# Antibody Fv design against a Bdellovibrio DUF1871 protein

A tyrosine on one helix of the target, the DUF1871 domain-containing protein from Bdellovibrio, is contacted by both chains of the starting antibody Fv. All structures here are modeled, so read every effect on binding as a prediction, not a measurement.

Target sequence: MSDQTGYKEVLENLRRYLQHWDPVGVIPNLIKDGHAPSEYDSYAGPLYTLLASGASEEKVEEHLKQCLKYMGLHYVEKRDRAMAKSLHTYFKNSGF

Starting Fv: VH: EVKLLESGGGLVKPGGSLKLSCTASGILFRYYLMSWVRQIPEKRLEWVASINVYGETKYPDSVAGRFTISRDNVRNILYLQMSSLRSEDTALYYCARLFPRDYWGQGTLVTVSS VL: DIVMTQAAFSNPVTLGTSASISCRSTKSLDEYLVNFDLYWYLQKPGQSPQLLIYQGSERASGVPNRFSSSGSGTDFTLRISRVEAEDVGVYYCAQPDDMRVTFGGGTKLEIK

Predicted complex (target, then binder):
């Protein structure tokens, strides 16, 4: 399955990982206030491109570190390394 | 609805001081890195200050030591204290969140002239 | 200290044709991110700037697919296919780094 539908499904799943990661801590408040939980949607495309390039888990971790810099947040090793591992494992198993 | 509204601009002589304010509404202000960006009329944009959620600040060399960004997370106000003003500080000053969902105010004009 | 350089004006274009806007940095942008750390902002006449392209090639919400960005190292290009009258404005490249942002000088898109 290498069509546009498979790409869209992977991209949507990456958005869900990012919403769960929620390093800003804003997603629960957005949902409670009736807003779409779309705070991190802008990060999914670049993340997909990185993963599709065959990036190592370490490169994924470095990418998350850069995303945190854009958000004005400090890196938290346990949280952010675990997320990098989860993203890498997910994409490796997705067949892309 | 997100709104950023700047105020405090005006005419000031070289060497003078001004304090700009930006009132934020419709945004979870305390969670975000916030910035001031200035624009010389009909010319380039220049970043001049940022403050993160921890209160850490950054400035370019052009304004370091003269400008101070601060925030009031209770009232949702971003400030820019400007001192030792120069003619090249003349610009429209925007309060902004730059990424990933950008928000900009309308700007407040600062004119530094004798 | 990164400097982002742009020509002040684009080559004038006819409506419906393609335009290209160049941006050059004095320092190679980080290639270990597949999409380089480059943003494009559009400022339409009389308006505040607005994000157009982020992290190299991703379009901001509501930006049509006729806008694209490419490049690597120190040289980057924003391409606009099928230029429309509403595309008139000044285009700024920008490089964020930590809490800092460096803007290019801006390129005014001109239509013949």
């Amino acid at each position: 399955m290498s069509d546009q539908t498979g790409y869209k499904e992977v991209l949507e799943n990456l958005r869900r990982y990012l919403q769960h990661w929620d390093p800003v801590g804003v997603i629960p408040n957005l949902i409670k206030d009736g807003h779409a939980p779309s705070e991190y949607d802008s990060y999914a495309g670049p993340l997909y491109t990185l993963l599709a390039s065959g990036a190592s888990e370490e490169k994924v971790e470095e990418h998350l570190k850069q995303c945190l810099k854009y958000m004005g947040l400090h890196y938290v090793e346990k949280r952010d390394r675990a997320m990098a591992k989860s993203l890498h494992t997910y994409f490796k198993n997705s067949g892309f | 609805e997100v709104k950023l509204l700047e105020s405090g601009g005006g005419l000031v002589k070289p060497g003078g001081s001004l304090k700009l304010s930006c009132t934020a509404s419709g945004i979870l202000f305390r969670y975000y890195l916030m910035s001031w960006v200035r624009q010389i009329p009909e010319k380039r944009l220049e970043w001049v200050a940022s403050i993160n959620v921890y209160g850490e600040t950054k400035y370019p060399d052009s304004v370091a030591g003269r400008f101070t960004i601060s925030r009031d997370n209770v009232r949702n106000i971003l400030y820019l204290q400007m001192s030792s003003l120069r003619s090249e500080d003349t610009a429209l000053y925007y309060c902004a969140r730059l990424f990933p969902r950008d928000y900009w105010g309308q700007g407040t004009l600062v004119t530094v002239s004798s | 200290d990164i400097v982002m350089t742009q020509a002040a004006f684009s080559n004038p274009v006819t409506l419906g044709t393609s335009a290209s806007i160049s941006c050059r940095s004095t320092k190679s942008l980080d290639e270990y991110l597949v999409n380089f750390d480059l943003y494009w902002y559009l400022q339409k006449p009389g308006q505040s700037p607005q994000l157009l392209i982020y992290q190299g090639s991703e379009r901001a919400s509501g930006v049509p697919n006729r806008f694209s960005s490419s490049g690597s190292g120190t040289d980057f290009t924003l391409r606009i296919s099928r230029v429309e009258a509403e595309d008139v404005g000044v285009y700024y490249c920008a490089q964020p780094d930590d809490m800092r942002v460096t803007f290019g000088g801006g390129t005014k898109l001109e239509i013949k």

That tyrosine is target Y70. VH also reaches target V24, V26, E39 and the G72–H74 loop, while VL lies along the helix carrying target S42, P46 and T49. Binder residues are marked VH or VL and numbered sequentially along each chain. Each candidate is built on the baseline, the best design so far.

Candidate 1. The Fv bearing VL V34G, E58R and P96N is predicted to stick to the target far worse than the baseline. In the baseline, VL V34 rests on target T49 and L50, VL E58 on target G45 and P46, and VL P96 on target Y70. The candidate has no reliable pose. Lost nonpolar contact is a possible cause, but no single mutation can be blamed.

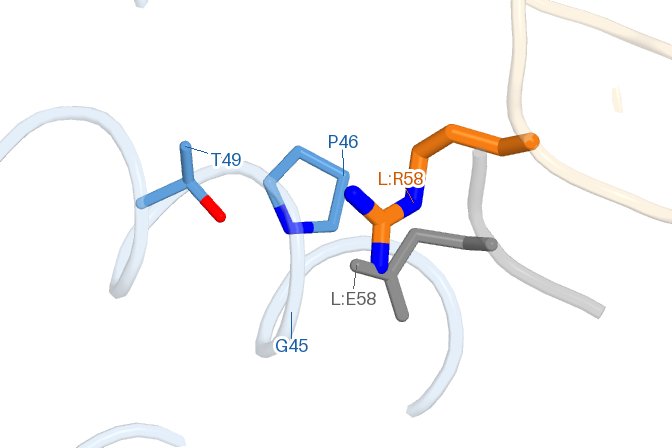
VL E58R beside target G45, P46 and T49, with the old side chain in gray, the new one in orange and target residues in blue. Only one of the repeated predictions is pictured each time, with dashes for its possible hydrogen bonds; the text goes by what most predictions agree on, which may be fewer bonds.

Candidate 2. For VH Y31R and F99Q, the predicted outcome is about the same affinity. VH Y31 lies against target V24, whereas arginine hydrogen-bonds to the backbone of target V24 and G25 and touches V26. Glutamine keeps the contact of VH F99 with target Y70, adds M71 and bonds to Y43. The new polar contacts may only offset the loss of the rings, and the baseline stays.

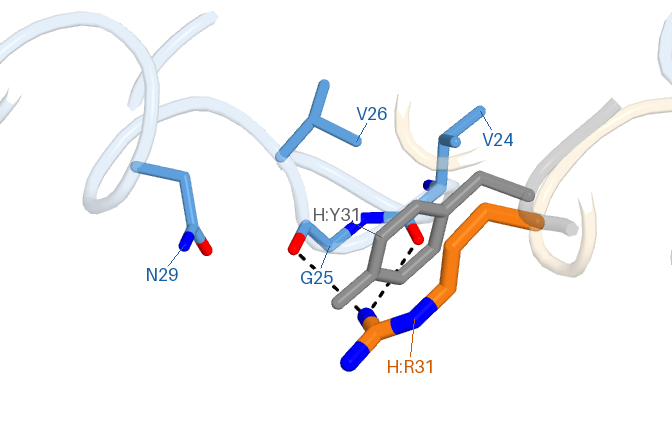
VH Y31R beside target V24, G25, V26 and N29.

Candidate 3. After VH Y54R, VH E56D and VL Y32E, modeled binding deteriorates sharply. In the baseline, VH Y54 covers target L73 and H74 and bonds to the H74 backbone, VH E56 bonds to target H74, and VL Y32 touches target K59. No dependable pose emerges. Losing the VH ring while shortening the nearby acid may loosen the hold on this target loop.

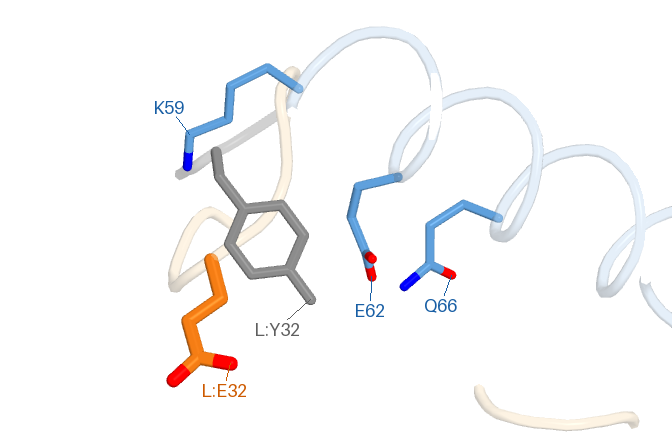
VL Y32E laid onto the baseline pose, near target K59, E62 and Q66.

Candidate 4. If VL N35E, D37N and E58R are made, binding is predicted to be far poorer. VL N35 has no steady contact to lose, but VL D37 hydrogen-bonds to target Y70 and VL E58 meets target G45 and P46. The model cannot place this candidate with confidence. Asparagine may be a weaker partner for the tyrosine than aspartate, though that change is not isolated.

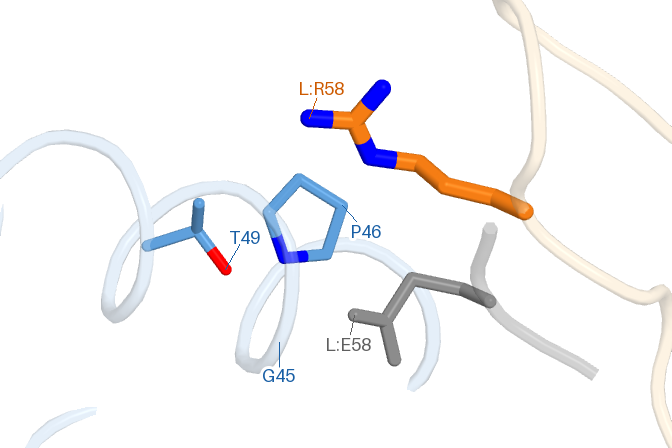
VL E58R near target G45, P46 and T49.

Candidate 5. On this prediction, VH L33Q, VL V34N and VL E58K would make binding weaker. VH L33 sits on target G72, VL V34 on target T49 and L50, and VL E58 on target G45 and P46. The new pose is uncertain. Burying polar amides in place of leucine and valine could be costly unless they find hydrogen-bond partners.

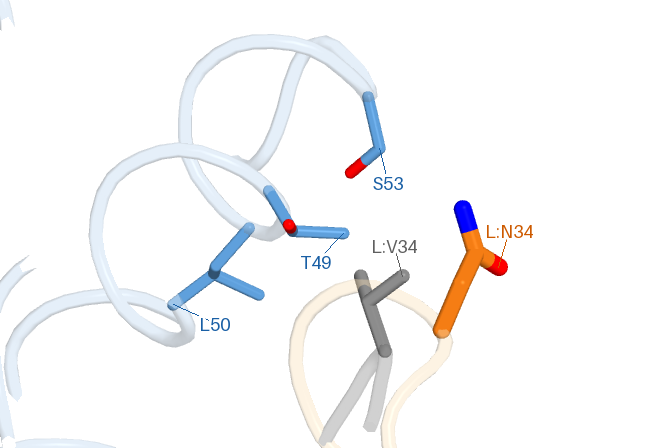
VL V34N laid onto the baseline pose, near target T49, L50 and S53.

Candidate 6. The Fv with VH Y54A, VH P100M and VL Y54I is expected to bind much worse than the baseline. The mutations remove the tyrosines that bond to the backbone at target H74 (from VH) and S42 (from VL), along with the proline against target Y43. No trustworthy pose remains. Neither alanine nor isoleucine offers a ring or a hydroxyl, which may explain the loss.

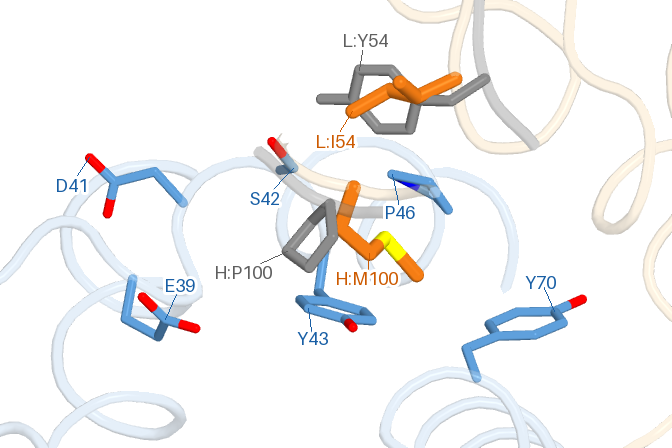
VH P100M and VL Y54I laid onto the baseline pose, near target S42, Y43, P46 and Y70.

Candidate 7. For VH L28Y, VH Y31H and VL Y32K, the predicted outcome is a large gain of affinity. VH L28 touches only target V26, but tyrosine extends across target V26, N29 and L30 and hydrogen-bonds to D33 and the N29 backbone. VH H31 replaces simple contact with target V24 by a bond to its backbone, and rests on G25 and V26. VL K32 gives up target K59 and only grazes Q66. The fuller VH contact is the likeliest source of the gain, and all three mutations enter the baseline.

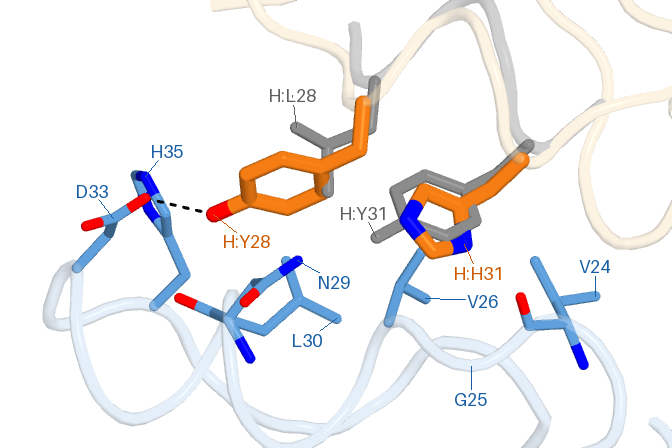
VH L28Y and Y31H beside target V24, G25, V26, N29, L30 and D33.

Candidate 8. After VH Y32N, R97N and F99W, predicted binding falls steeply. In the baseline, VH Y32 hydrogen-bonds to target E39 and VH R97 forms a salt bridge with it, while VH F99 lies on target Y70 and M71. The candidate finds no convincing pose. Short, neutral asparagines probably serve the glutamate poorly, and tryptophan may crowd its neighbors.

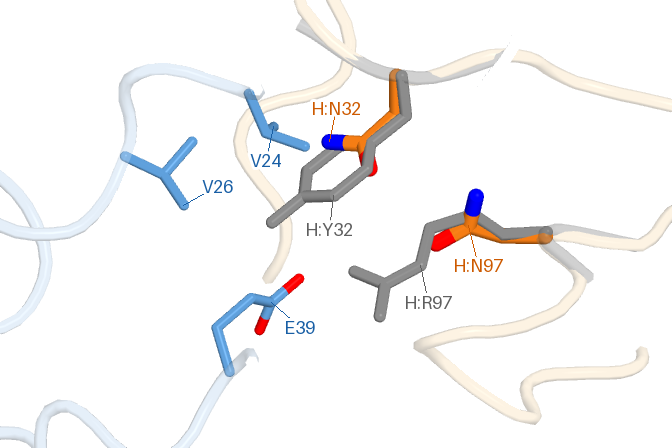
VH Y32N and R97N laid onto the baseline pose, near target V24, V26 and E39.

Candidate 9. If VL N35D and E58R are made, binding is likely to be better in the model. Both old side chains touch target P46. The aspartate barely does, while the arginine lies along target G45 and P46 and hydrogen-bonds to T49 and the G45 backbone. Arginine's length and hydrogen-bond donors appear to suit this helix, so the losses in candidates 1 and 4 may reflect its companion mutations or the earlier baseline. Both mutations are carried forward.

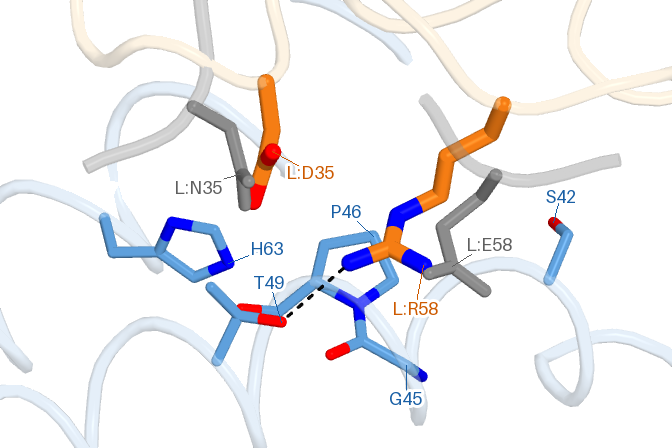
VL E58R and N35D near target G45, P46 and T49.

Candidate 10. On this prediction, VH F99Q and P100N would make binding stronger. VH F99 and P100 only lean on target Y70 and Y43, respectively. Glutamine now bonds to the target Y70 backbone, and asparagine bonds to target S42 and Y70, engaging the latter through its own backbone too. Unlike proline, asparagine has a backbone NH to donate. F99Q also appears in the neutral candidate 2, so the gain may depend on P100N or on the newer baseline. The pair joins the baseline.

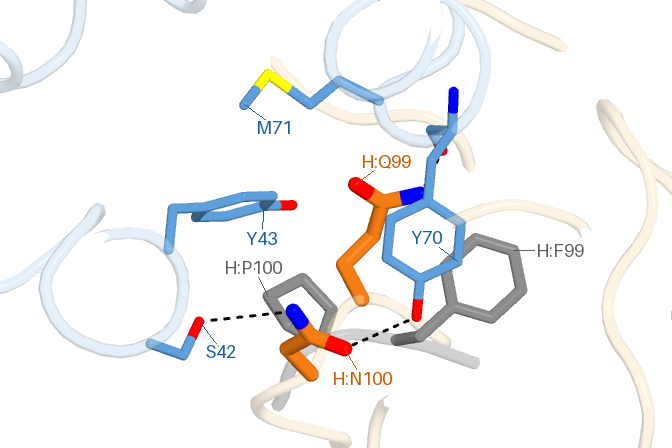
VH P100N and F99Q beside target S42, Y43, Y70 and M71.

Candidate 11. The Fv bearing VL Y39F, P96V and D98Y is predicted to hold the target less well than the baseline. VL F39 still touches target Y70 but lacks the hydroxyl that bonds to it, and VL V96 barely reaches the ring that proline rests on. VL Y98 keeps target K69 and adds G72, while VH Q99 loses its backbone bond. The added contact apparently does not repay the looser grip on target Y70.

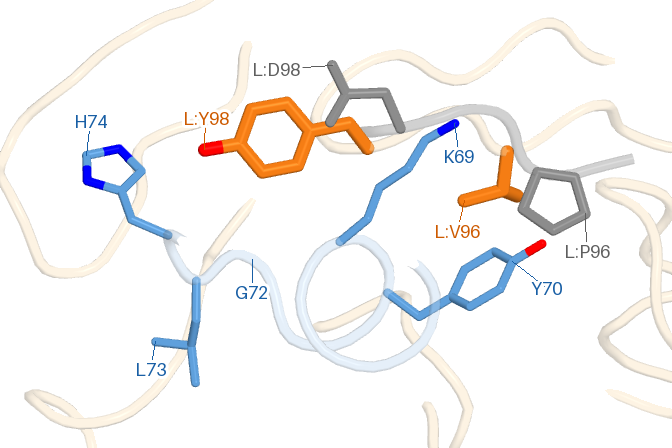
VL D98Y and P96V near target K69, Y70 and G72.

Candidate 12. For VH Y28I and VL R58E, the predicted outcome is a large loss of affinity. Isoleucine keeps target V26 and N29 but loses L30 and the tyrosine's hydrogen bonds. Glutamate retains only target P46, without the bonds to G45 and T49. This supports the value of VH Y28 and VL R58, without dividing the loss between them.

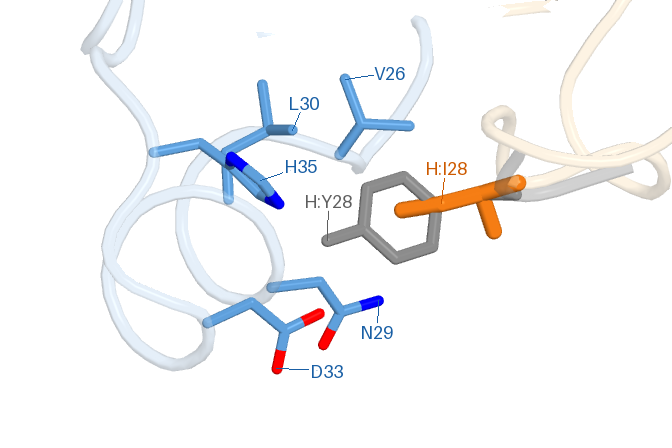
VH Y28I beside target V26, N29, L30 and D33.

Candidate 13. After VH Q99E and VL Y39P, computed binding deteriorates greatly. VH E99 trades the bond to the target Y70 backbone for one to the G72 backbone and contact with M71. VL P39 loses target Y70 entirely. The pose shifts, and VH N52 lets go of target G72. Glutamate cannot donate a hydrogen bond as glutamine does, and proline may also distort the VL backbone.

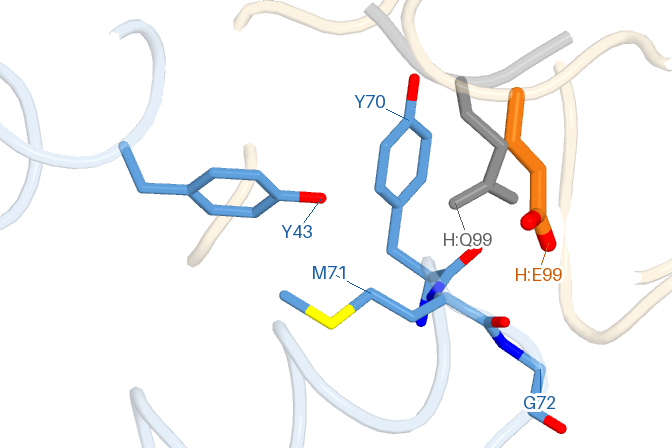
VH Q99E near target Y43, Y70, M71 and G72.

Candidate 14. If VH H31L, L33K and E56N are made, binding is expected to be much poorer. VH L31 touches target V24 and V26 but drops the histidine's backbone bond. VH K33 leaves target M71 and bonds to the Y70 backbone, while VH N100 loses its bonds to that residue. VH N56 only brushes target H74, to which glutamate bonds. The lysine may disturb the network around target Y70, compounding the other losses.

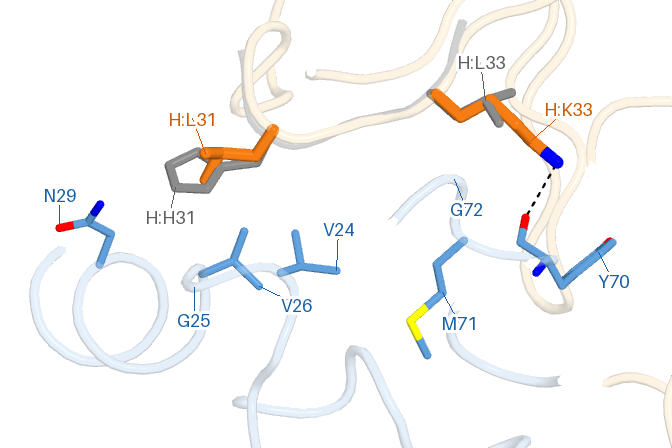
VH H31L and L33K near target V24, V26, Y70, M71 and G72.

Candidate 15. On this prediction, VH Y28L, VH N100H and VL V34G would make binding far weaker. VH L28 loses target L30 and the bonds to N29 and D33. VH H100 bonds to target E39 and Y43 instead of S42 and Y70, and the salt bridge from VH R97 to target E39 disappears, perhaps through competition. VL G34 gives up the contact that valine now makes with target Y70.

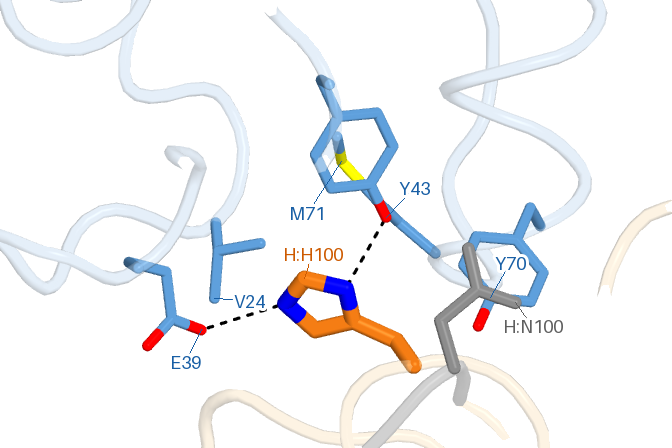
VH N100H, with the old binder laid onto the new pose, near target E39, Y43 and Y70.

Candidate 16. The Fv with VH Y28F and Y54Q is predicted to bind far worse than the baseline. Phenylalanine lacks the hydroxyl available for bonding at target N29 and D33, and glutamine removes the ring over target L73 and H74. With no credible pose, either or both could be responsible.

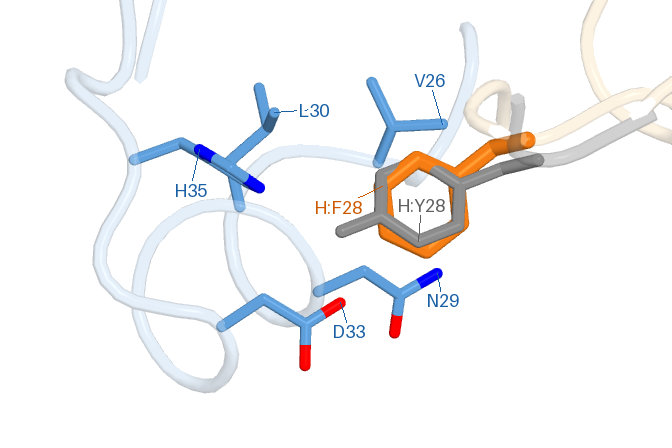
VH Y28F laid onto the baseline pose, near target V26, N29, L30 and D33.

The best design overall is candidate 10, which carries VH L28Y, Y31H, F99Q and P100N with VL Y32K, N35D and E58R. It has a confidently modeled interface and is predicted to bind far better than the starting Fv.

Final Fv: VH: EVKLLESGGGLVKPGGSLKLSCTASGIYFRHYLMSWVRQIPEKRLEWVASINVYGETKYPDSVAGRFTISRDNVRNILYLQMSSLRSEDTALYYCARLQNRDYWGQGTLVTVSS VL: DIVMTQAAFSNPVTLGTSASISCRSTKSLDEKLVDFDLYWYLQKPGQSPQLLIYQGSRRASGVPNRFSSSGSGTDFTLRISRVEAEDVGVYYCAQPDDMRVTFGGGTKLEIK

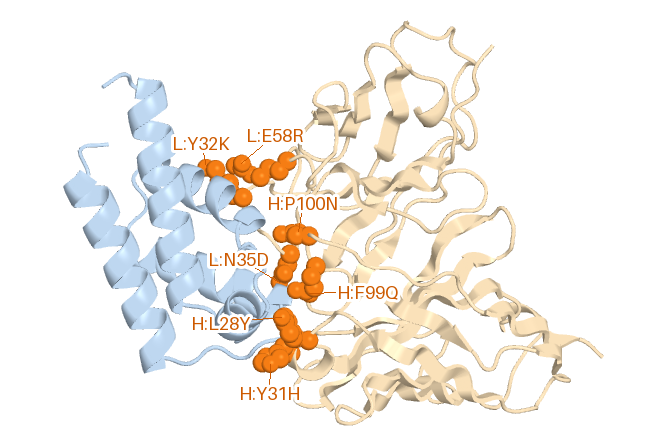
The whole final complex, with the target in pale blue, the binder in pale orange and side chains that differ from the start as orange spheres.

## What the predictions favor

At target Y70, the predictions favor hydrogen bonds from the neutral amides VH Q99 and N100 and from VL Y39, with VL V34 and P96 supplying nonpolar contact. The target V24–D33 stretch suits side chains that both cover it and bond to it, namely tyrosine at VH 28 and histidine at VH 31. Target G45, P46 and T49 suit a long donor, arginine at VL 58.

The models also favor keeping VH Y32 and R97 on target E39, VH L33 on target M71 and G72, VH Y54 and E56 on target H74, and VL Y54 on target S42. They argue against replacing these tyrosines or VH Y28, putting glycine at VL 34, making VH 33 polar, or removing the charge at VH 97. Every candidate combines mutations, so these preferences are inferred from groups of changes.